# An antibody Fv against a bacterial MaoC family dehydratase

The target is a bacterial MaoC family dehydratase, or one domain of it: MDLYAVGDHAEFAKTVTDFDVYGFAGIVGDFYGVHVNEEYAKKTRFERRIAQGALSVGFLATVMGYMAAKAPNPGAVSYRYDITFTAPVYMGDTVTARLVLERKDEERNTCVFAASVTNQDGKVVAQGQTYLKVL

Its binding site is mostly loops, with charged side chains around exposed aromatic and small nonpolar residues.

The starting Fv, numbered sequentially along each chain, is: VH: EVQLVQSGAEVKKPGSSVKVSCKASGGTFGYSTISWVRQAPGQGLEWMGGIDLYTDTTNYAQKFQGRVTITADESTSTAYMELSSLRSEDTAVYYCARRPANPAKLHIWGQGTLVTVSS VL: NFMLTQPHSVSESPGKTVTISCTRSSGSIGGYSVYWYQQRPGSAPTTVIYRNNKRPSGVPDRFSGSIDSSSNSASLTISGLKTEDEADYYCQSHDSSTNGLVFGGGTKLTVL

The two are predicted to dock like this:
């Protein structure tokens, strides 16, 4: 817990590609047409395929890994993601996942992070809180 | 091919209000942000505010906070900007612009609406 | 809260190349995408560059955009100038403090 200070932050940015979306679908089984079927997606209000919302949570998990790596043995684990999706993510969008440590619970050895995923135009596509337990 | 078609020019007296419409023609807004930008005679572009159609939230420039109201009606694919307590310095061309989420689509502008505020 | 500064005017002869700068006063120019708009007299703006360096369909390839982190600026470059390129040009970026847009002051391009 001593290695964590309120205001600690980290980020990860990536351009989302067809490889990411189709690979994620293959891993988790999310083949819903809006993600993988352009003819289906073009008839929706999204007008073309969009990434799975959970892919953005995956990018936040990458940043949680950065935070967990700061913990001494035996380490830290995430136990809660509380995330709201606020905009679609299209192939070709560059997103930045960011965590900022907003609160420590010393009694429970937990860190609560403000979480955001923001695109190249400044639009927030996902936001909420993530929770890390220092073991 | 979506076009943004705005309501016609208006002449207003100081202290009154104006409501400008912006309709998507040949399609819909999708999940885009509709921004309102004005241009006084001989001046540059000034952002007034916008509405995010995915979350239905608005943001306003501080200069216009309290005087501007931006709304949208998805059933008619029309966005609105209302500016109250008009003054002569509010004389300008008012533009709506769609900021598309789809990277293959243009950030498109309406044709503009001239609002003249005269005593 | 920041400003985007453009030269007030630039001019160049047909067939030549012109570059219009857009300098950000605080924060990184590379933090959010820069857009460029062309406005001919009496007309609405149109997009000529989006996401720093991409051209919309129908915009000639003689229009290009770039970012220079060392000078904290974006640039619009127009090669092979034509008289039809005579217009006002505006850069635009996102302001995270207001969740809104910031425009540069505009640059009048004259083709002599």

All structures and binding effects here are computed rather than measured. Each variant is built on, and compared with, the best design so far, called the reference.

## CDR-L1 and CDR-H3

Light S33 hydrogen-bonds to the backbone of target Q120 through both its backbone and its side chain. Following light S33Y, how does binding compare with the reference?

It is predicted to be worse. The variant cannot be placed reliably, but tyrosine is plausibly too long to reproduce serine's close hydrogen bonding.

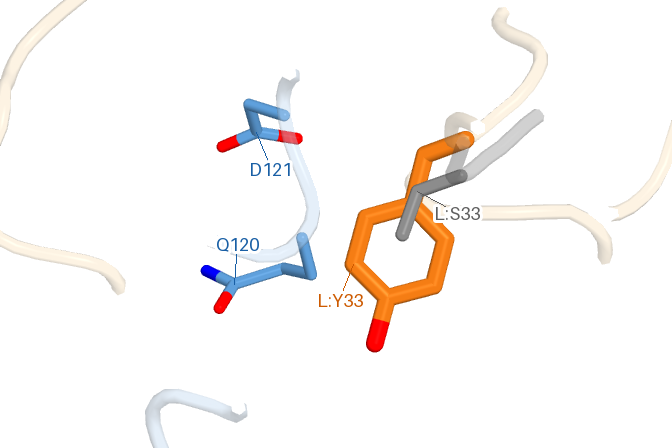
Light S33Y beside target Q120 and D121, with the old side chain gray, the new one orange and target residues blue. Dashes in these pictures mark polar contacts in a single prediction; the text follows the consensus of the predictions, so the two can differ.

Heavy A101 rests against target Y90. Does heavy A101P strengthen binding?

Yes, predicted binding is far stronger, and this variant becomes the reference. Proline touches target E47, R48 and Y90. Heavy R99 gains a salt bridge to target D121, while heavy P103 leaves target Y90. The ring probably fills more space and stiffens the loop.

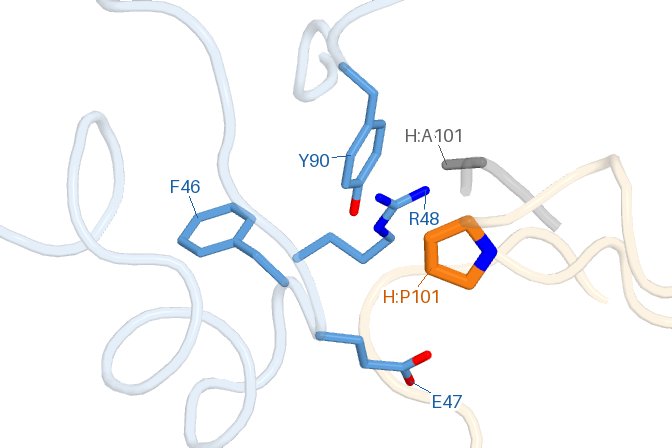
Heavy A101P with target F46, E47, R48 and Y90.

In this reference, light S33 keeps its hydrogen bonds and also lies against target Q120. Does light S33Y compromise binding here?

Yes, severely in the prediction, again without a dependable pose. Losses in both backgrounds suggest that this position needs a small residue.

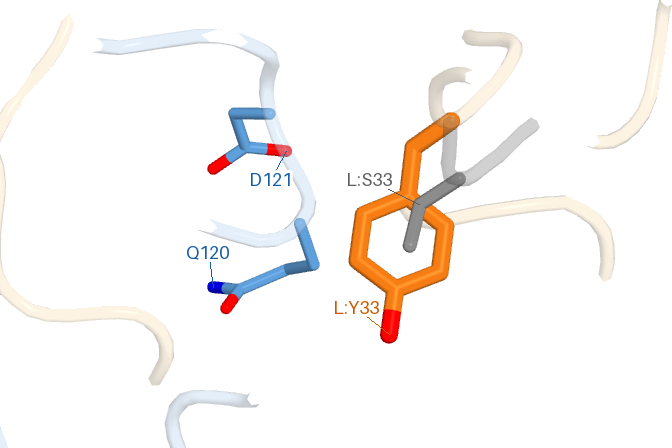
Light S33Y near target Q120 and D121.

## The heavy-chain loops and their surroundings

Heavy Y31 lies against target R45 and F46, and heavy D52 forms a salt bridge with target K123. Is binding gained or reduced with heavy Y31F + D52Y?

Predicted binding is greatly reduced. Heavy F31 keeps the same neighbors, while heavy Y52 touches target A87 and K123 without pairing charges. The missing salt bridge is a likely cause, although neither replacement is tested alone.

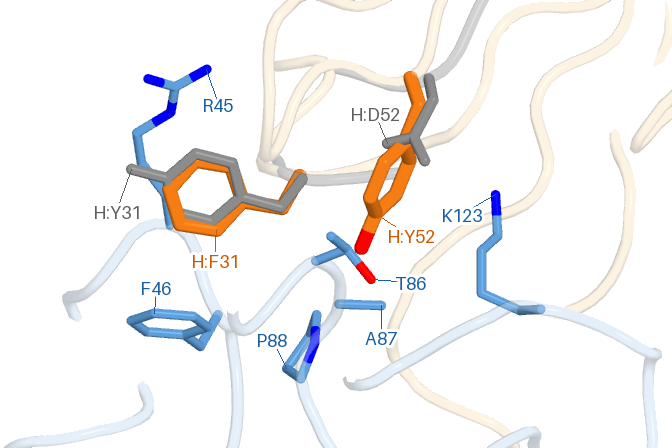
Heavy Y31F + D52Y with target R45, F46, A87 and K123.

Light N53, in CDR-L2, has no lasting target contact, unlike heavy Y31 beside target R45 and F46. Is heavy Y31F + light N53D expected to enhance or reduce affinity?

It is expected to reduce it. Heavy F31 preserves the packing, and light D53 still has no steady partner. CDR-H3 gains contacts with target P88 and Y90, but heavy R98 and R99 lose their salt bridges to target E47 and D121, respectively. The contacts do not reveal which replacement is responsible.

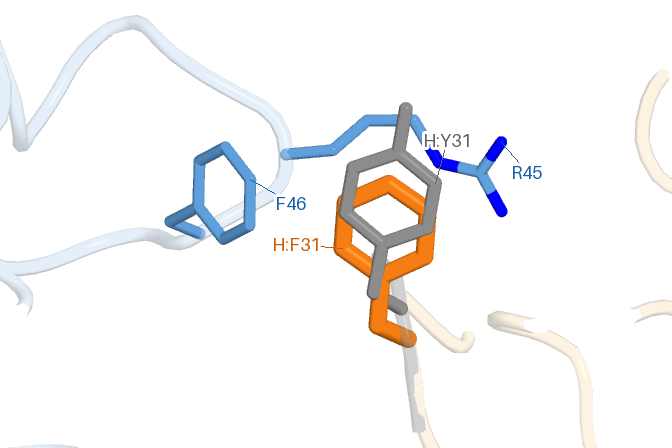
Heavy Y31F beside target R45 and F46.

Heavy Y54, in CDR-H2, covers target F46, T86, A87 and P88, while heavy R99 pairs with target D121. How does the binder compare with the reference after heavy Y54F + R99A?

It is predicted to bind far worse. Phenylalanine covers the same patch, but alanine has no stable contact. Losing the salt bridge, the tyrosine hydroxyl or both could account for this.

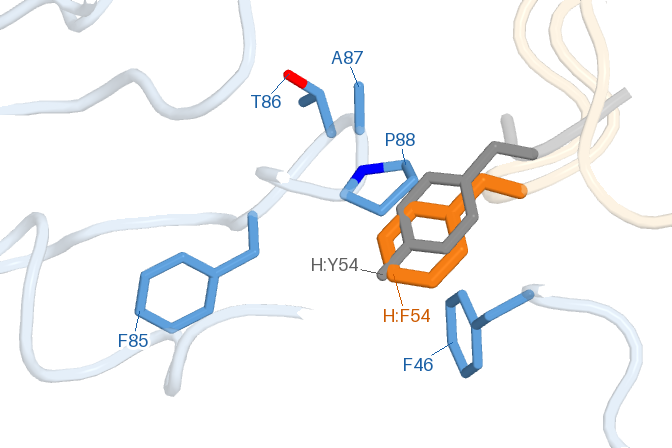
Heavy Y54F with target F46 and F85 through P88.

Does heavy Y54L, which replaces the ring on that patch with a branched side chain, strengthen binding?

No, computed binding gets much weaker. Leucine reaches only target A87, suggesting that a hydrophobic residue also needs breadth to span this surface.

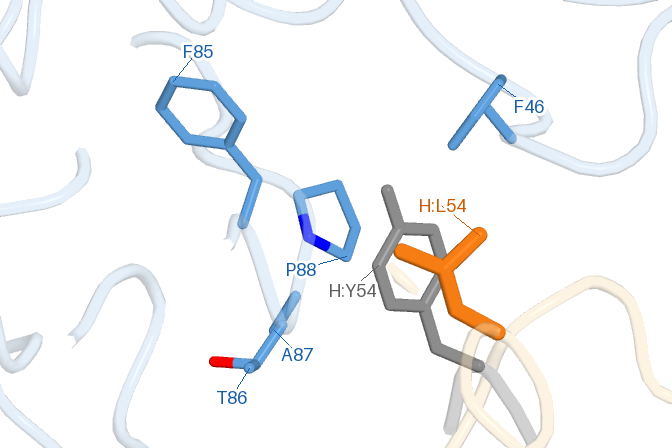
Heavy Y54L with target F46 and F85 through P88.

Heavy P101 contacts target E47, R48 and Y90. Does heavy P101D compromise binding?

Yes, predicted binding falls. Aspartate instead touches target P88 and forms a salt bridge with target K123. Heavy K105 picks up target E47, but heavy R98 and R99 lose their salt bridges. The new charge pairs apparently cannot make up for the old ones and for proline's shape.

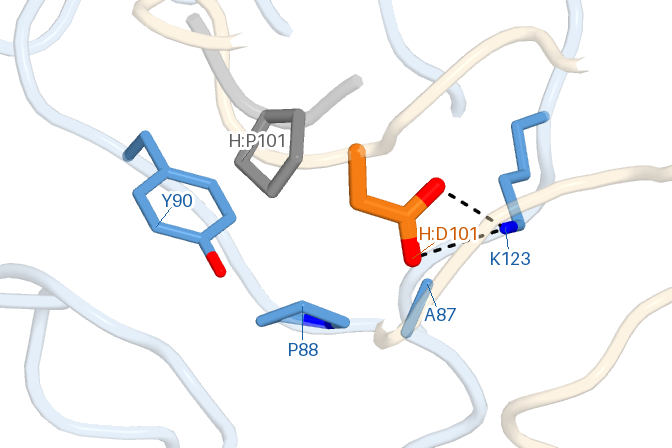
Heavy P101D with target A87, P88, Y90 and K123, the old binder laid onto the new pose.

Heavy T55 touches target T86, which also lies under heavy Y54. Is binding gained or reduced with heavy Y54W + T55S?

It is sharply reduced in the prediction, and the pose is too uncertain to read. Tryptophan may be too bulky, or threonine's methyl group may be missed.

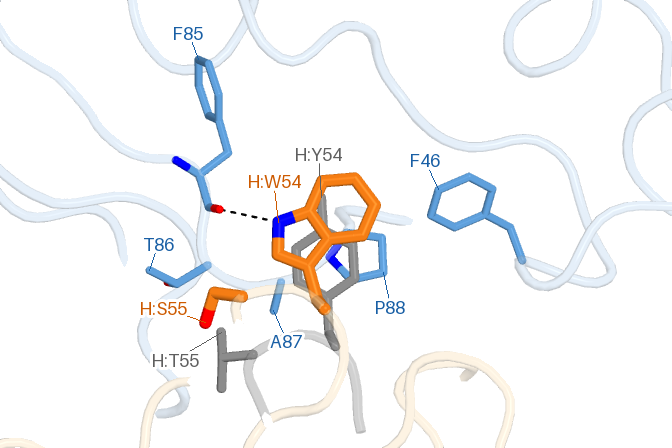
Heavy Y54W + T55S with target F46 and F85 through P88.

Heavy Y54F alone removes just the hydroxyl from the ring covering target F46 and T86 through P88. Should it enhance or reduce affinity?

It is expected to reduce it. The ring touches the same residues, so the contacts leave the loss unexplained. The drop is smaller than with heavy Y54F + R99A, suggesting that removing the arginine has its own cost.

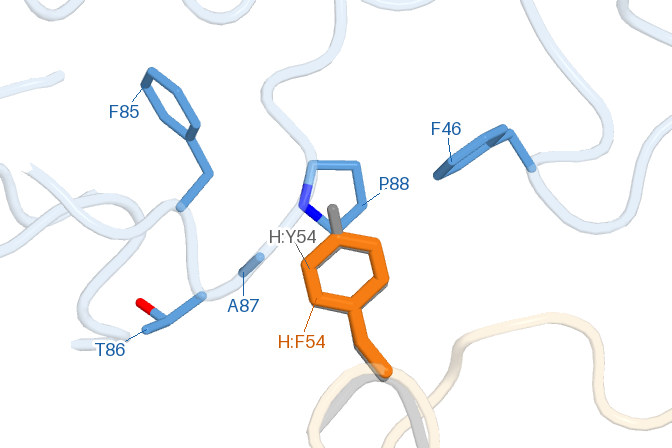
Heavy Y54F beside target F46, T86, A87 and P88.

## CDR-L2 and CDR-L3

Light R51 forms a salt bridge with target D93, hydrogen-bonds to the backbone of target G92 and touches target Q120. Light H94 lies against target D121 and G122, hydrogen-bonding to the former's backbone. Following light R51H + H94L, how does binding compare?

It is predicted to be better, and both replacements enter the reference. Light H51 only grazes target Q120 and D121, while light L94 spans target D121, G122 and K123. Heavy P101 and N102 gain contacts with target P88 and Y90, respectively. Heavy T33 loses its hydrogen bond to target K123, heavy R98 and R99 lose their salt bridges, and heavy R99 sits near the like charge of target K123. Better packing may outweigh these polar losses, but neither replacement can be credited alone.

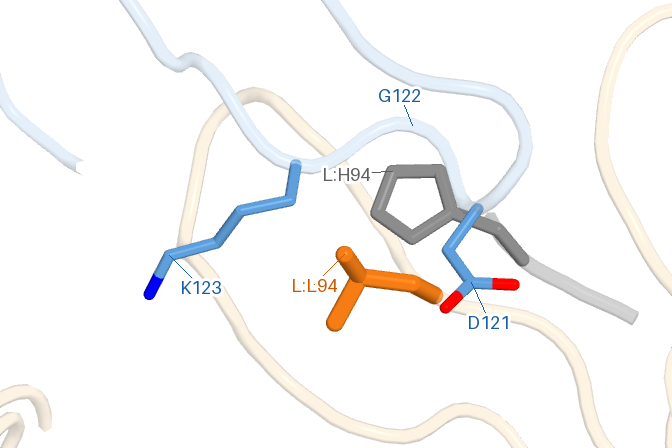
Light H94L with target D121, G122 and K123.

## Loops across both chains

Heavy G30, in CDR-H1, makes a backbone hydrogen bond to target R45, and heavy K105 now pairs with target E47. Does heavy G30N + K105R strengthen binding?

No, modelled binding is much weaker, with no trustworthy arrangement of the complex. Arginine keeps the charge, so altered geometry at either position may be responsible.

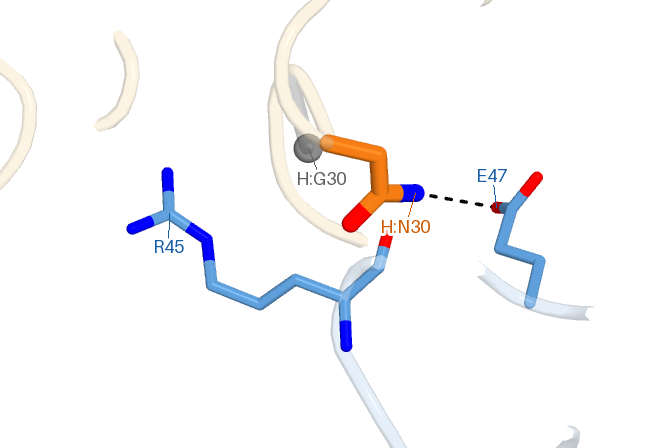
Heavy G30N near target R45 and E47.

Light G31 only brushes target Q120, while heavy G30 has its backbone bond to target R45. Does heavy G30W + light G31R compromise binding?

No, it is a predicted improvement and becomes the reference. Heavy W30 trades the hydrogen bond for packing against target R45 and E47. Light R31 forms a salt bridge with target E11, though it also approaches the positive target R98. Either side chain could help by reaching surface that glycine cannot.

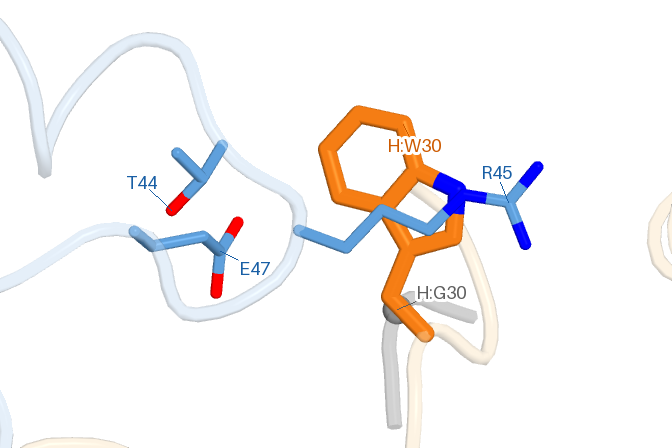
Heavy G30W with target T44, R45 and E47.

Heavy Y54 still covers target F46 and T86 through P88, and light S96 hydrogen-bonds to the backbone of target G122. Is binding gained or reduced with heavy Y54H + light S96G?

Computed binding is greatly reduced, and the new contacts are uncertain. Histidine offers a smaller, more polar ring and glycine lacks serine's hydroxyl, so both may contribute.

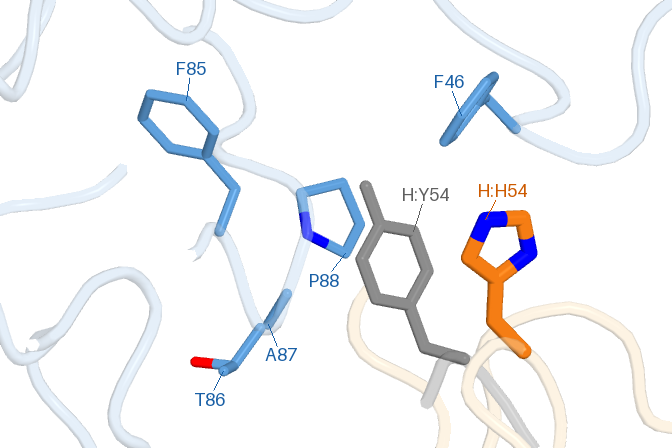
Heavy Y54H with target F46 and F85 through P88, the variant laid onto the earlier design's pose.

Heavy P103 rests on target Y90 in this reference, and light L94 lies along target D121 through K123. Is heavy P103S + light L94Y expected to enhance or reduce affinity?

It is expected to reduce it greatly. No reliable pose emerges, but serine may loosen CDR-H3, and tyrosine may crowd the target loop.

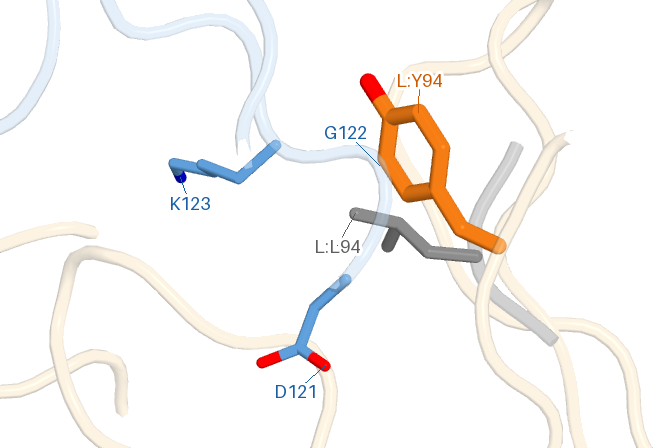
Light L94Y with target D121, G122 and K123.

## The whole interface

The best design carries heavy G30W + A101P and light G31R + R51H + H94L. Its interface is modelled with confidence, and it is predicted to bind far better than the start.

Its sequence is: VH: EVQLVQSGAEVKKPGSSVKVSCKASGGTFWYSTISWVRQAPGQGLEWMGGIDLYTDTTNYAQKFQGRVTITADESTSTAYMELSSLRSEDTAVYYCARRPPNPAKLHIWGQGTLVTVSS VL: NFMLTQPHSVSESPGKTVTISCTRSSGSIGRYSVYWYQQRPGSAPTTVIYHNNKRPSGVPDRFSGSIDSSSNSASLTISGLKTEDEADYYCQSLDSSTNGLVFGGGTKLTVL

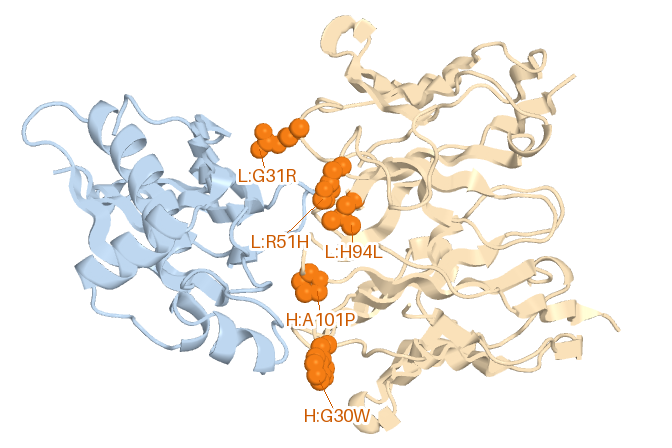
The final complex, with the target pale blue, the binder pale orange and side chains that differ from the start as orange spheres.

The predictions most clearly favor proline at heavy 101 against target P88 and Y90, tyrosine at heavy 54 across target F46 and T86 through P88, and a small serine at light 33 beside the backbone of target Q120. Single replacements support each of these.

Paired replacements suggest, less directly, an acid at heavy 52 for target K123, leucine at light 94 together with histidine at light 51, and tryptophan at heavy 30 over target R45 and E47 together with arginine at light 31 near target E11.

The predictions disfavor tyrosine's bulk at light 33, aspartate at heavy 101, and even a change as mild as phenylalanine at heavy 54. They also caution against judging a design by its salt bridges alone, since close packing on this target appears able to outweigh their loss.